Binder design against an anti-sigma factor antagonist

The target is an anti-sigma factor antagonist from an Oscillospiraceae bacterium.

Target sequence: MKMQKDVTFSENEKTLIAYIKCDIDHHTARRMREKIDSELFLKKPQLLIIDFSDVGFMDSSGLGLILGRVERATALRASVRVVGLSPTLMKLVRLAGIERVPNLSVSK

Starting binder sequence: PEEEEEEEEREERKKRRGRRVMQILENNDDEIIEEAEERVRRFFRRYLRRRRRFPRNEDDYEEIFEKLFAKLLRILIRIKKRRREEEEEQ

Every structure and binding effect described here is computed, not measured.

Suppose you could order the binder with aspartate 30 to glutamine and phenylalanine 65 to methionine. Is it predicted to bind better or worse than the starting design?

Result: Neither; predicted binding is about the same. Met65 keeps target Ser60, Leu63 and Leu67 but loses the ring's contacts with Gly64, Ala96 and Ile98, while Gln30 only grazes the target. A flexible hydrophobic side chain seems an adequate stand-in. The starting design remains the reference, which each trial builds on until a variant beats it.

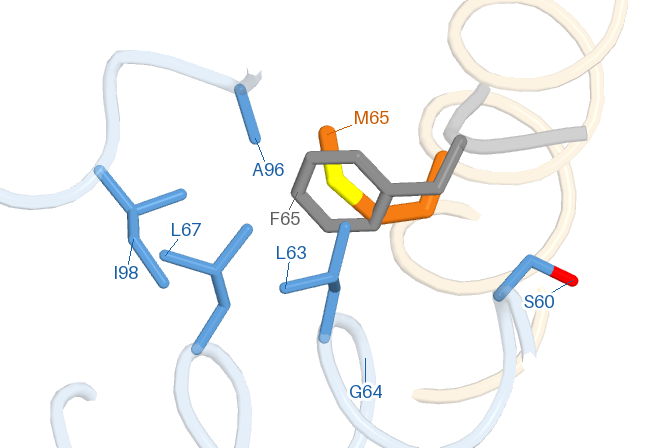
Phenylalanine 65 to methionine near target Leu63, Leu67 and Ile98, with the old side chain gray, the new one orange and target residues blue. Only one of the repeated predictions is pictured each time, with dashes for its possible hydrogen bonds; some don't hold up in repeat predictions, and the text doesn't count them.

Do methionine 22 to asparagine, leucine 25 to tyrosine and tyrosine 61 to isoleucine make a better predicted binder?

Result: No, a far worse one is predicted. Met22 lay against target Phe57, Thr88 and Leu89; polar Asn22 reaches only Phe57. Tyr25 loses target Leu95 and a backbone hydrogen bond to Lys91, and Ile61 cannot hydrogen-bond to target Glu71. Any of these losses could contribute.

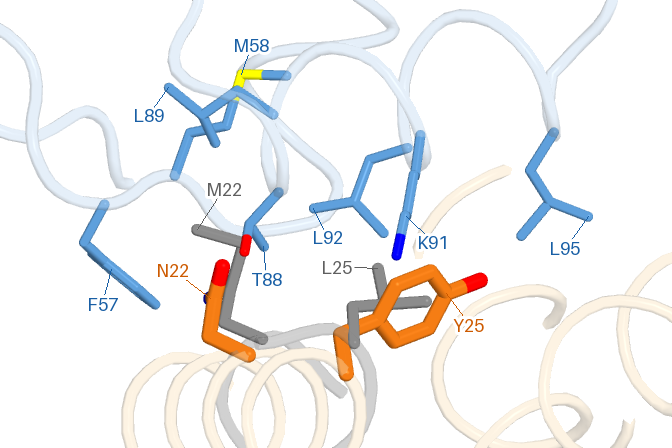
Methionine 22 to asparagine and leucine 25 to tyrosine near target Phe57, Lys91 and Leu92.

With methionine 22 to glutamate, arginine 45 to lysine and glutamate 62 to lysine, does the modelled binder hold on more tightly?

Result: Seemingly not; its predicted grip loosens greatly. Glu22 makes no lasting contact, probably because a charge suits the greasy patch poorly. Lys62 loses hydrogen bonds to target His26 and Ser61. Removing Arg45 from beside the like-charged target Arg100 does not compensate.

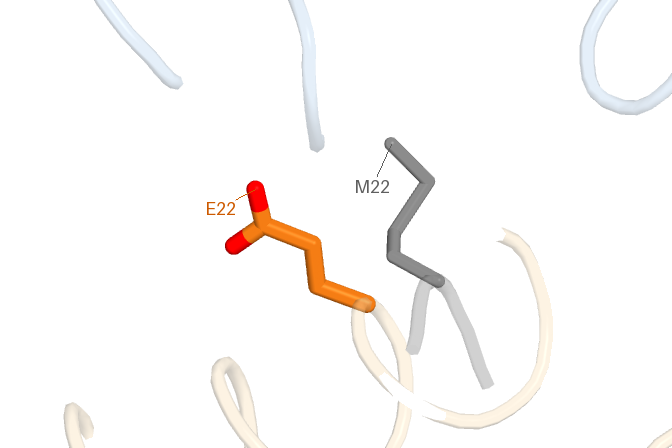
Methionine 22 to glutamate, with the old binder laid onto the new pose and no target residue near enough to draw.

Are methionine 22 to threonine and glutamate 66 to tyrosine favourable or unfavourable for predicted binding?

Result: Unfavourable, the prediction says. Thr22 only skims the patch around target Phe57, perhaps being too short, and Tyr66 gives up the hydrogen bond to target Ser60.

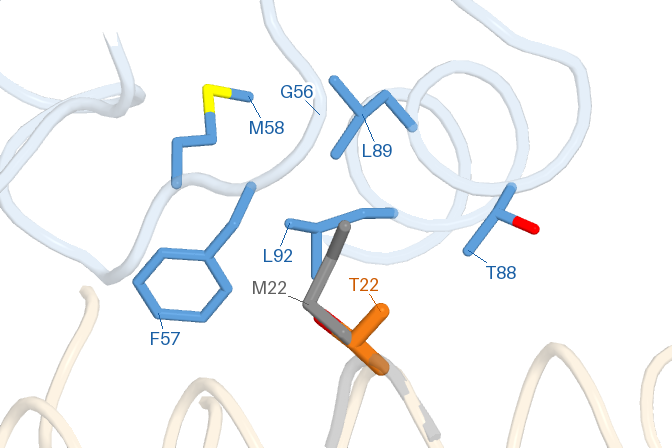
Methionine 22 to threonine near target Phe57, Met58 and Thr88.

Would a variant with glycine 18 to histidine and phenylalanine 65 to asparagine be expected to bind better or worse?

Result: Far worse; predicted binding drops sharply. The complex cannot be modelled with confidence, so the new contacts are unknown. Asparagine may be too polar for the site around target Leu63, Leu67 and Ile98, or histidine may crowd target Phe57 and Asp59.

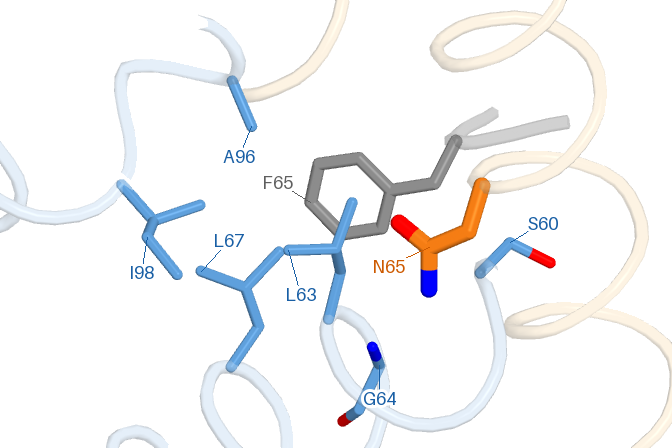
Phenylalanine 65 to asparagine near target Leu63, Leu67 and Ile98.

Do methionine 22 to leucine and isoleucine 33 to valine improve the modelled binder?

Result: Yes, predicted binding improves. Leu22 keeps target Phe57, Thr88 and Leu89 and adds Leu92, while Val33 still rests on target Lys91 and Leu95. Branched leucine may fill the hydrophobic patch better, though neither substitution is tested alone. This variant becomes the reference.

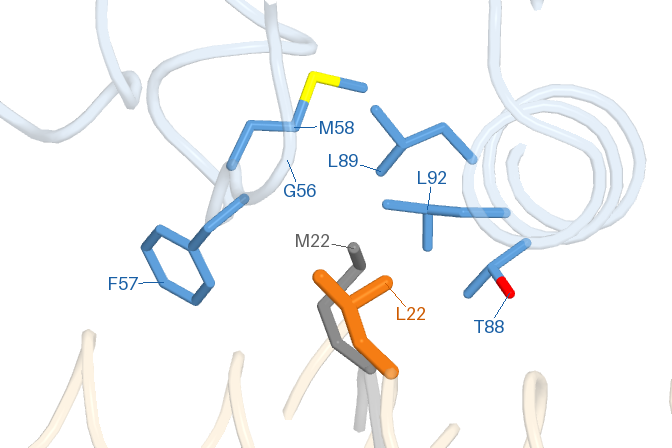
Methionine 22 to leucine near target Phe57, Leu89 and Leu92.

Do leucine 22 to methionine, glutamate 66 to glutamine and leucine 68 to lysine tighten the predicted hold?

Result: Seemingly not; the modelled grip is much looser. Met22 loses target Leu92, and position 66 grazes target Ser60 either way. Lys68 trades packing against target Ala96 for a hydrogen bond to its backbone, which may not repay putting a charge at a hydrophobic contact.

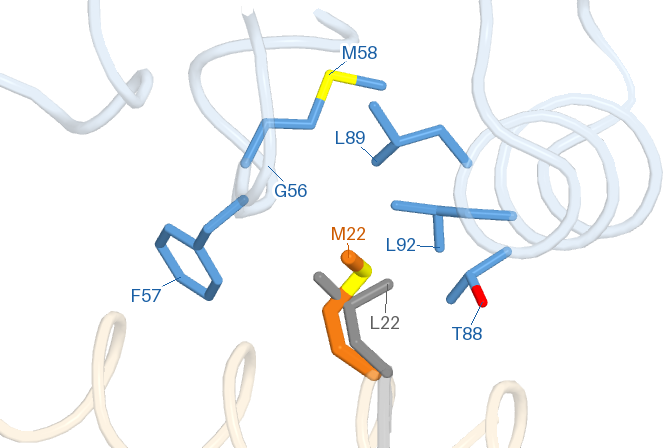
Leucine 22 to methionine near target Phe57, Leu89 and Leu92.

How does the prediction judge glutamate 58 to aspartate with phenylalanine 69 to leucine?

Result: Favourable for predicted binding. Asp58 preserves the contact with target Arg33 and the salt bridge to Arg69. Leu69 keeps target Asp59 and Ser60 but loses Leu63 and Leu92. The smaller side chains might let their helix settle closer, as binder Glu62 now packs against target Ser60. This is the new reference.

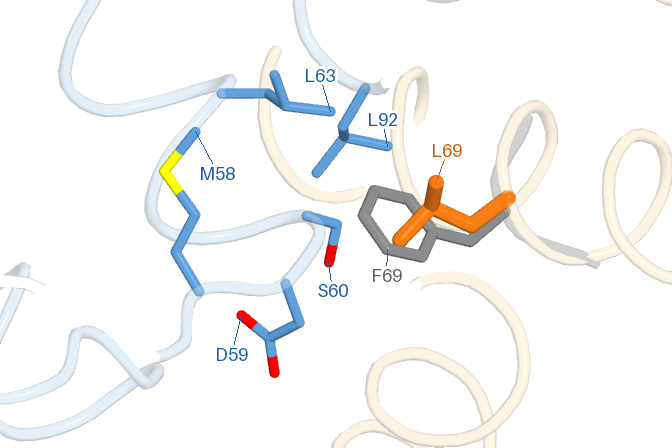
Phenylalanine 69 to leucine near target Asp59, Ser60, Leu63 and Leu92.

If you ordered glutamate 11 to alanine, phenylalanine 44 to glutamine and glutamate 62 to threonine, should you expect better or worse binding?

Result: Better; computed binding improves. Ala11 still touches target His26 and removes a negative charge near target Asp25 and Asp59, plausibly easing repulsion. Phe44 hardly reached the target, whereas Gln44 hydrogen-bonds to the backbone of target Leu95 and lies against Ala96 and Gly97. Thr62 stays on target Ser60 and Ser61 without glutamate's hydrogen bonds, and binder Lys14 now bonds to target His26. All three substitutions enter the reference.

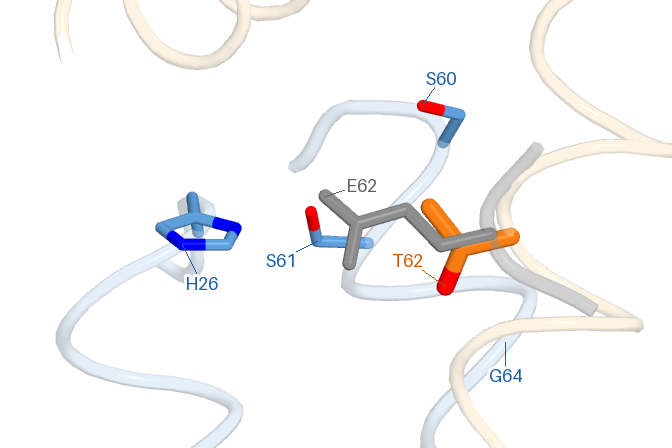
Glutamate 62 to threonine near target His26, Ser60 and Ser61.

Do lysine 14 to glutamate, phenylalanine 65 to tyrosine and leucine 68 to methionine give a better predicted binder?

Result: No, a worse one is predicted. Glu14 loses the bond to target His26 and brings a negative charge near target Asp59, a possible source of repulsion. Tyr65 keeps the ring's contacts except target Gly64, and Met68 stays on target Ala96.

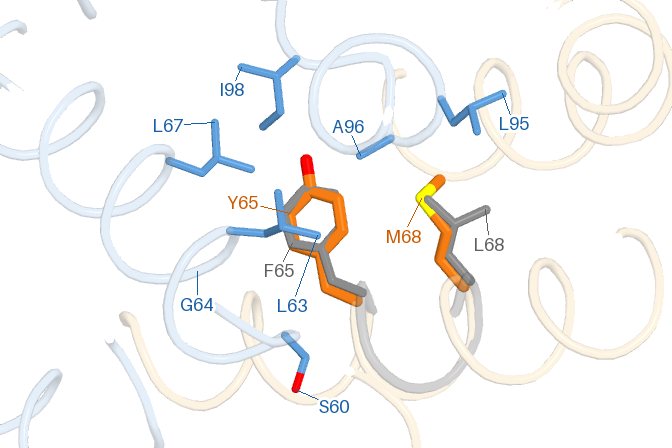
Phenylalanine 65 to tyrosine and leucine 68 to methionine near target Leu63, Leu67 and Ala96.

Is the modelled hold tighter with lysine 14 to serine and aspartate 30 to glutamate?

Result: Seemingly not; the predicted grip stays similar. Ser14 hydrogen-bonds to target Asp59 and Ser60 instead of His26, and the longer Glu30 forms a salt bridge with target Arg94. Gains and losses may cancel.

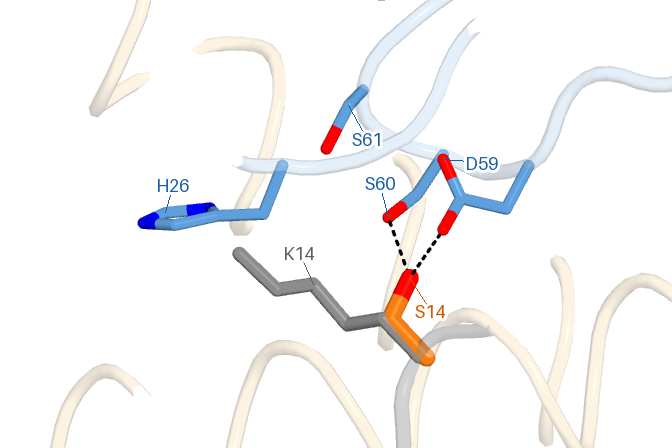
Lysine 14 to serine near target His26, Asp59 and Ser60.

Are lysine 14 to arginine and glutamate 37 to serine predicted to be favourable or unfavourable?

Result: Unfavourable in the model. Arg14 retains the bond to target His26, but short, neutral Ser37 loses the salt bridge to target Arg94 and most contact with Leu95, making it the likelier cause.

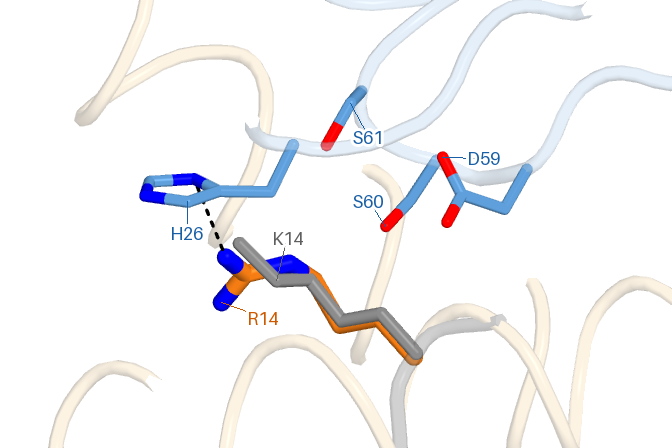
Lysine 14 to arginine near target His26, Asp59 and Ser60.

Should glutamate 8 to glutamine, lysine 14 to glutamine and threonine 62 to glutamine raise or lower predicted binding?

Result: Neither; the prediction is about the same. Gln8 and Gln14 lose hydrogen bonds to target His27 and His26 respectively. Gln62 keeps threonine's packing and adds a bond to target Ser60, which may offset them.

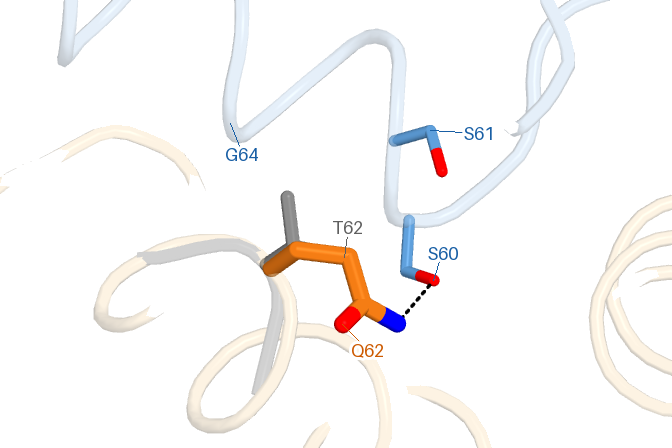
Threonine 62 to glutamine near target Ser60, Ser61 and Gly64.

Do arginine 56 to lysine, tyrosine 61 to phenylalanine and threonine 62 to valine improve computed binding?

Result: No, the predicted binder is much worse. Phe61 still packs against target Leu67 and Glu71 but lacks the hydroxyl that bonded to Glu71. Val62 also lacks a hydroxyl, and loses target Ser61. Arg56 hardly touched the target, so the missing polar groups are the stronger suspects.

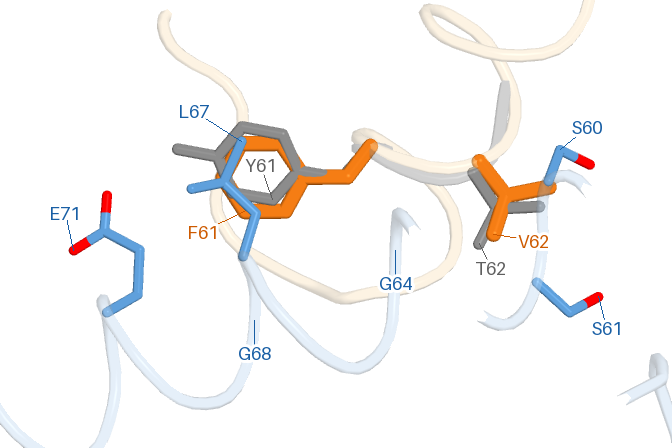
Tyrosine 61 to phenylalanine and threonine 62 to valine near target Ser60, Ser61 and Glu71.

Does the variant with arginine 51 to lysine and leucine 69 to aspartate cling more tightly in the model?

Result: Seemingly not; its predicted grip weakens greatly. Lys51 keeps the charge but loses arginine's salt bridge to target Glu71 and its packing on Val101. Asp69 still touches target Ser60, but its charge probably sits badly near target Asp59 and Leu63.

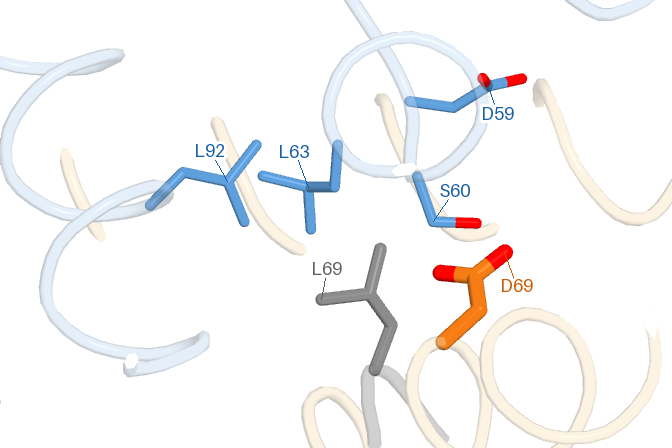
Leucine 69 to aspartate near target Asp59, Ser60 and Leu63.

What is the predicted verdict on alanine 11 to isoleucine, tyrosine 47 to glutamate and phenylalanine 65 to tyrosine?

Result: Neutral; predicted binding looks unchanged. Ile11 reaches target His27 as well as His26, and Tyr65 again keeps most of the ring's contacts. Glu47 loses target Ala96, but binder Gln44 now bonds to that residue's backbone, perhaps compensating.

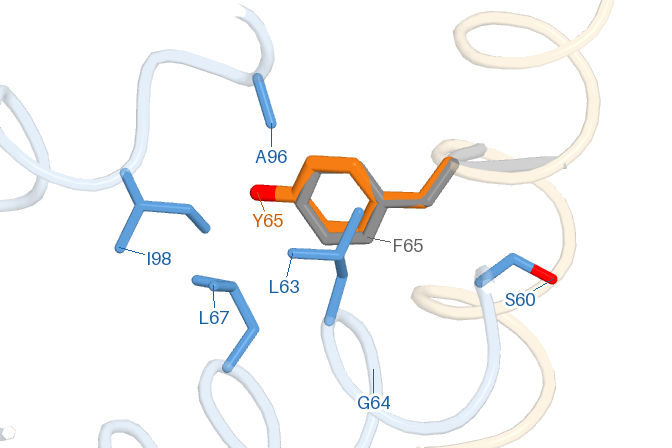
Phenylalanine 65 to tyrosine near target Leu63, Leu67 and Ile98.

Would you expect better or worse binding from threonine 62 to isoleucine, phenylalanine 65 to tyrosine and glutamate 66 to alanine?

Result: Far worse; predicted binding falls steeply. No reliable arrangement of the complex emerges. Since Tyr65 was tolerated in the previous trial, suspicion falls on stripping the polar groups from positions 62 and 66, which faced target Ser60 and Ser61.

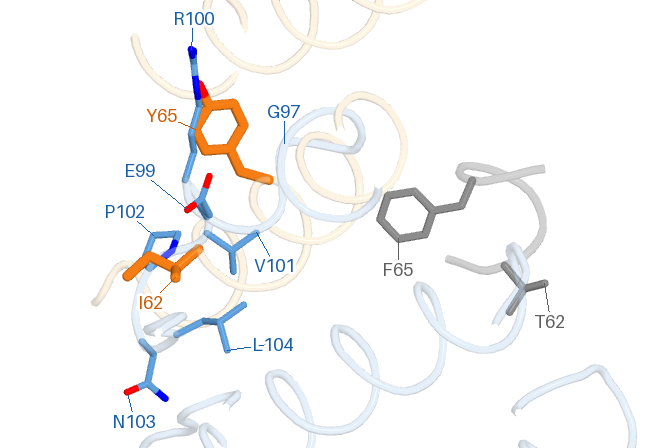
Phenylalanine 65 to tyrosine and threonine 62 to isoleucine, with the variant laid onto the earlier design's pose and target Gly97, Arg100 and Val101 among the residues drawn.

The best design overall carries Ala11, Leu22, Val33, Gln44, Asp58, Thr62 and Leu69, and is predicted to bind far better than the start.

Final binder sequence: PEEEEEEEERAERKKRRGRRVLQILENNDDEIVEEAEERVRRFQRRYLRRRRRFPRNDDDYTEIFEKLLAKLLRILIRIKKRRREEEEEQ

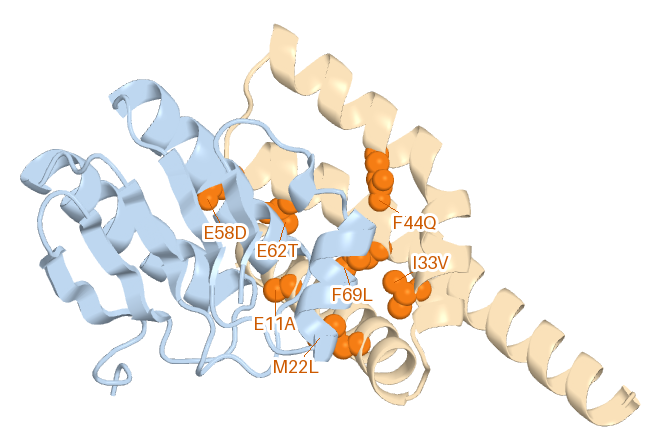
The final complex, with the target pale blue, the binder pale orange and side chains that differ from the start as orange spheres.

Most substitutions travel in groups, so individual preferences are inferences. The predictions favor hydrophobic side chains at the centre: leucine at binder position 22 against target Phe57, Leu89 and Leu92, phenylalanine at 65 (with methionine or tyrosine tolerated) against target Leu63, Leu67 and Ile98, and leucines at 25, 68 and 69.

Around that centre, they favor polar partners: binder Tyr61 and Arg51 for target Glu71, Glu37 for target Arg94, Asp58 for target Arg69, Gln44 for the backbone of target Leu95, and threonine or glutamine at 62, with Glu66, for target Ser60 and Ser61. They argue against polar or charged residues at binder positions 22, 68 and 69, asparagine at 65, purely hydrophobic ones at 61 and 62, and negative charges at 11 and 14, near the target's aspartates.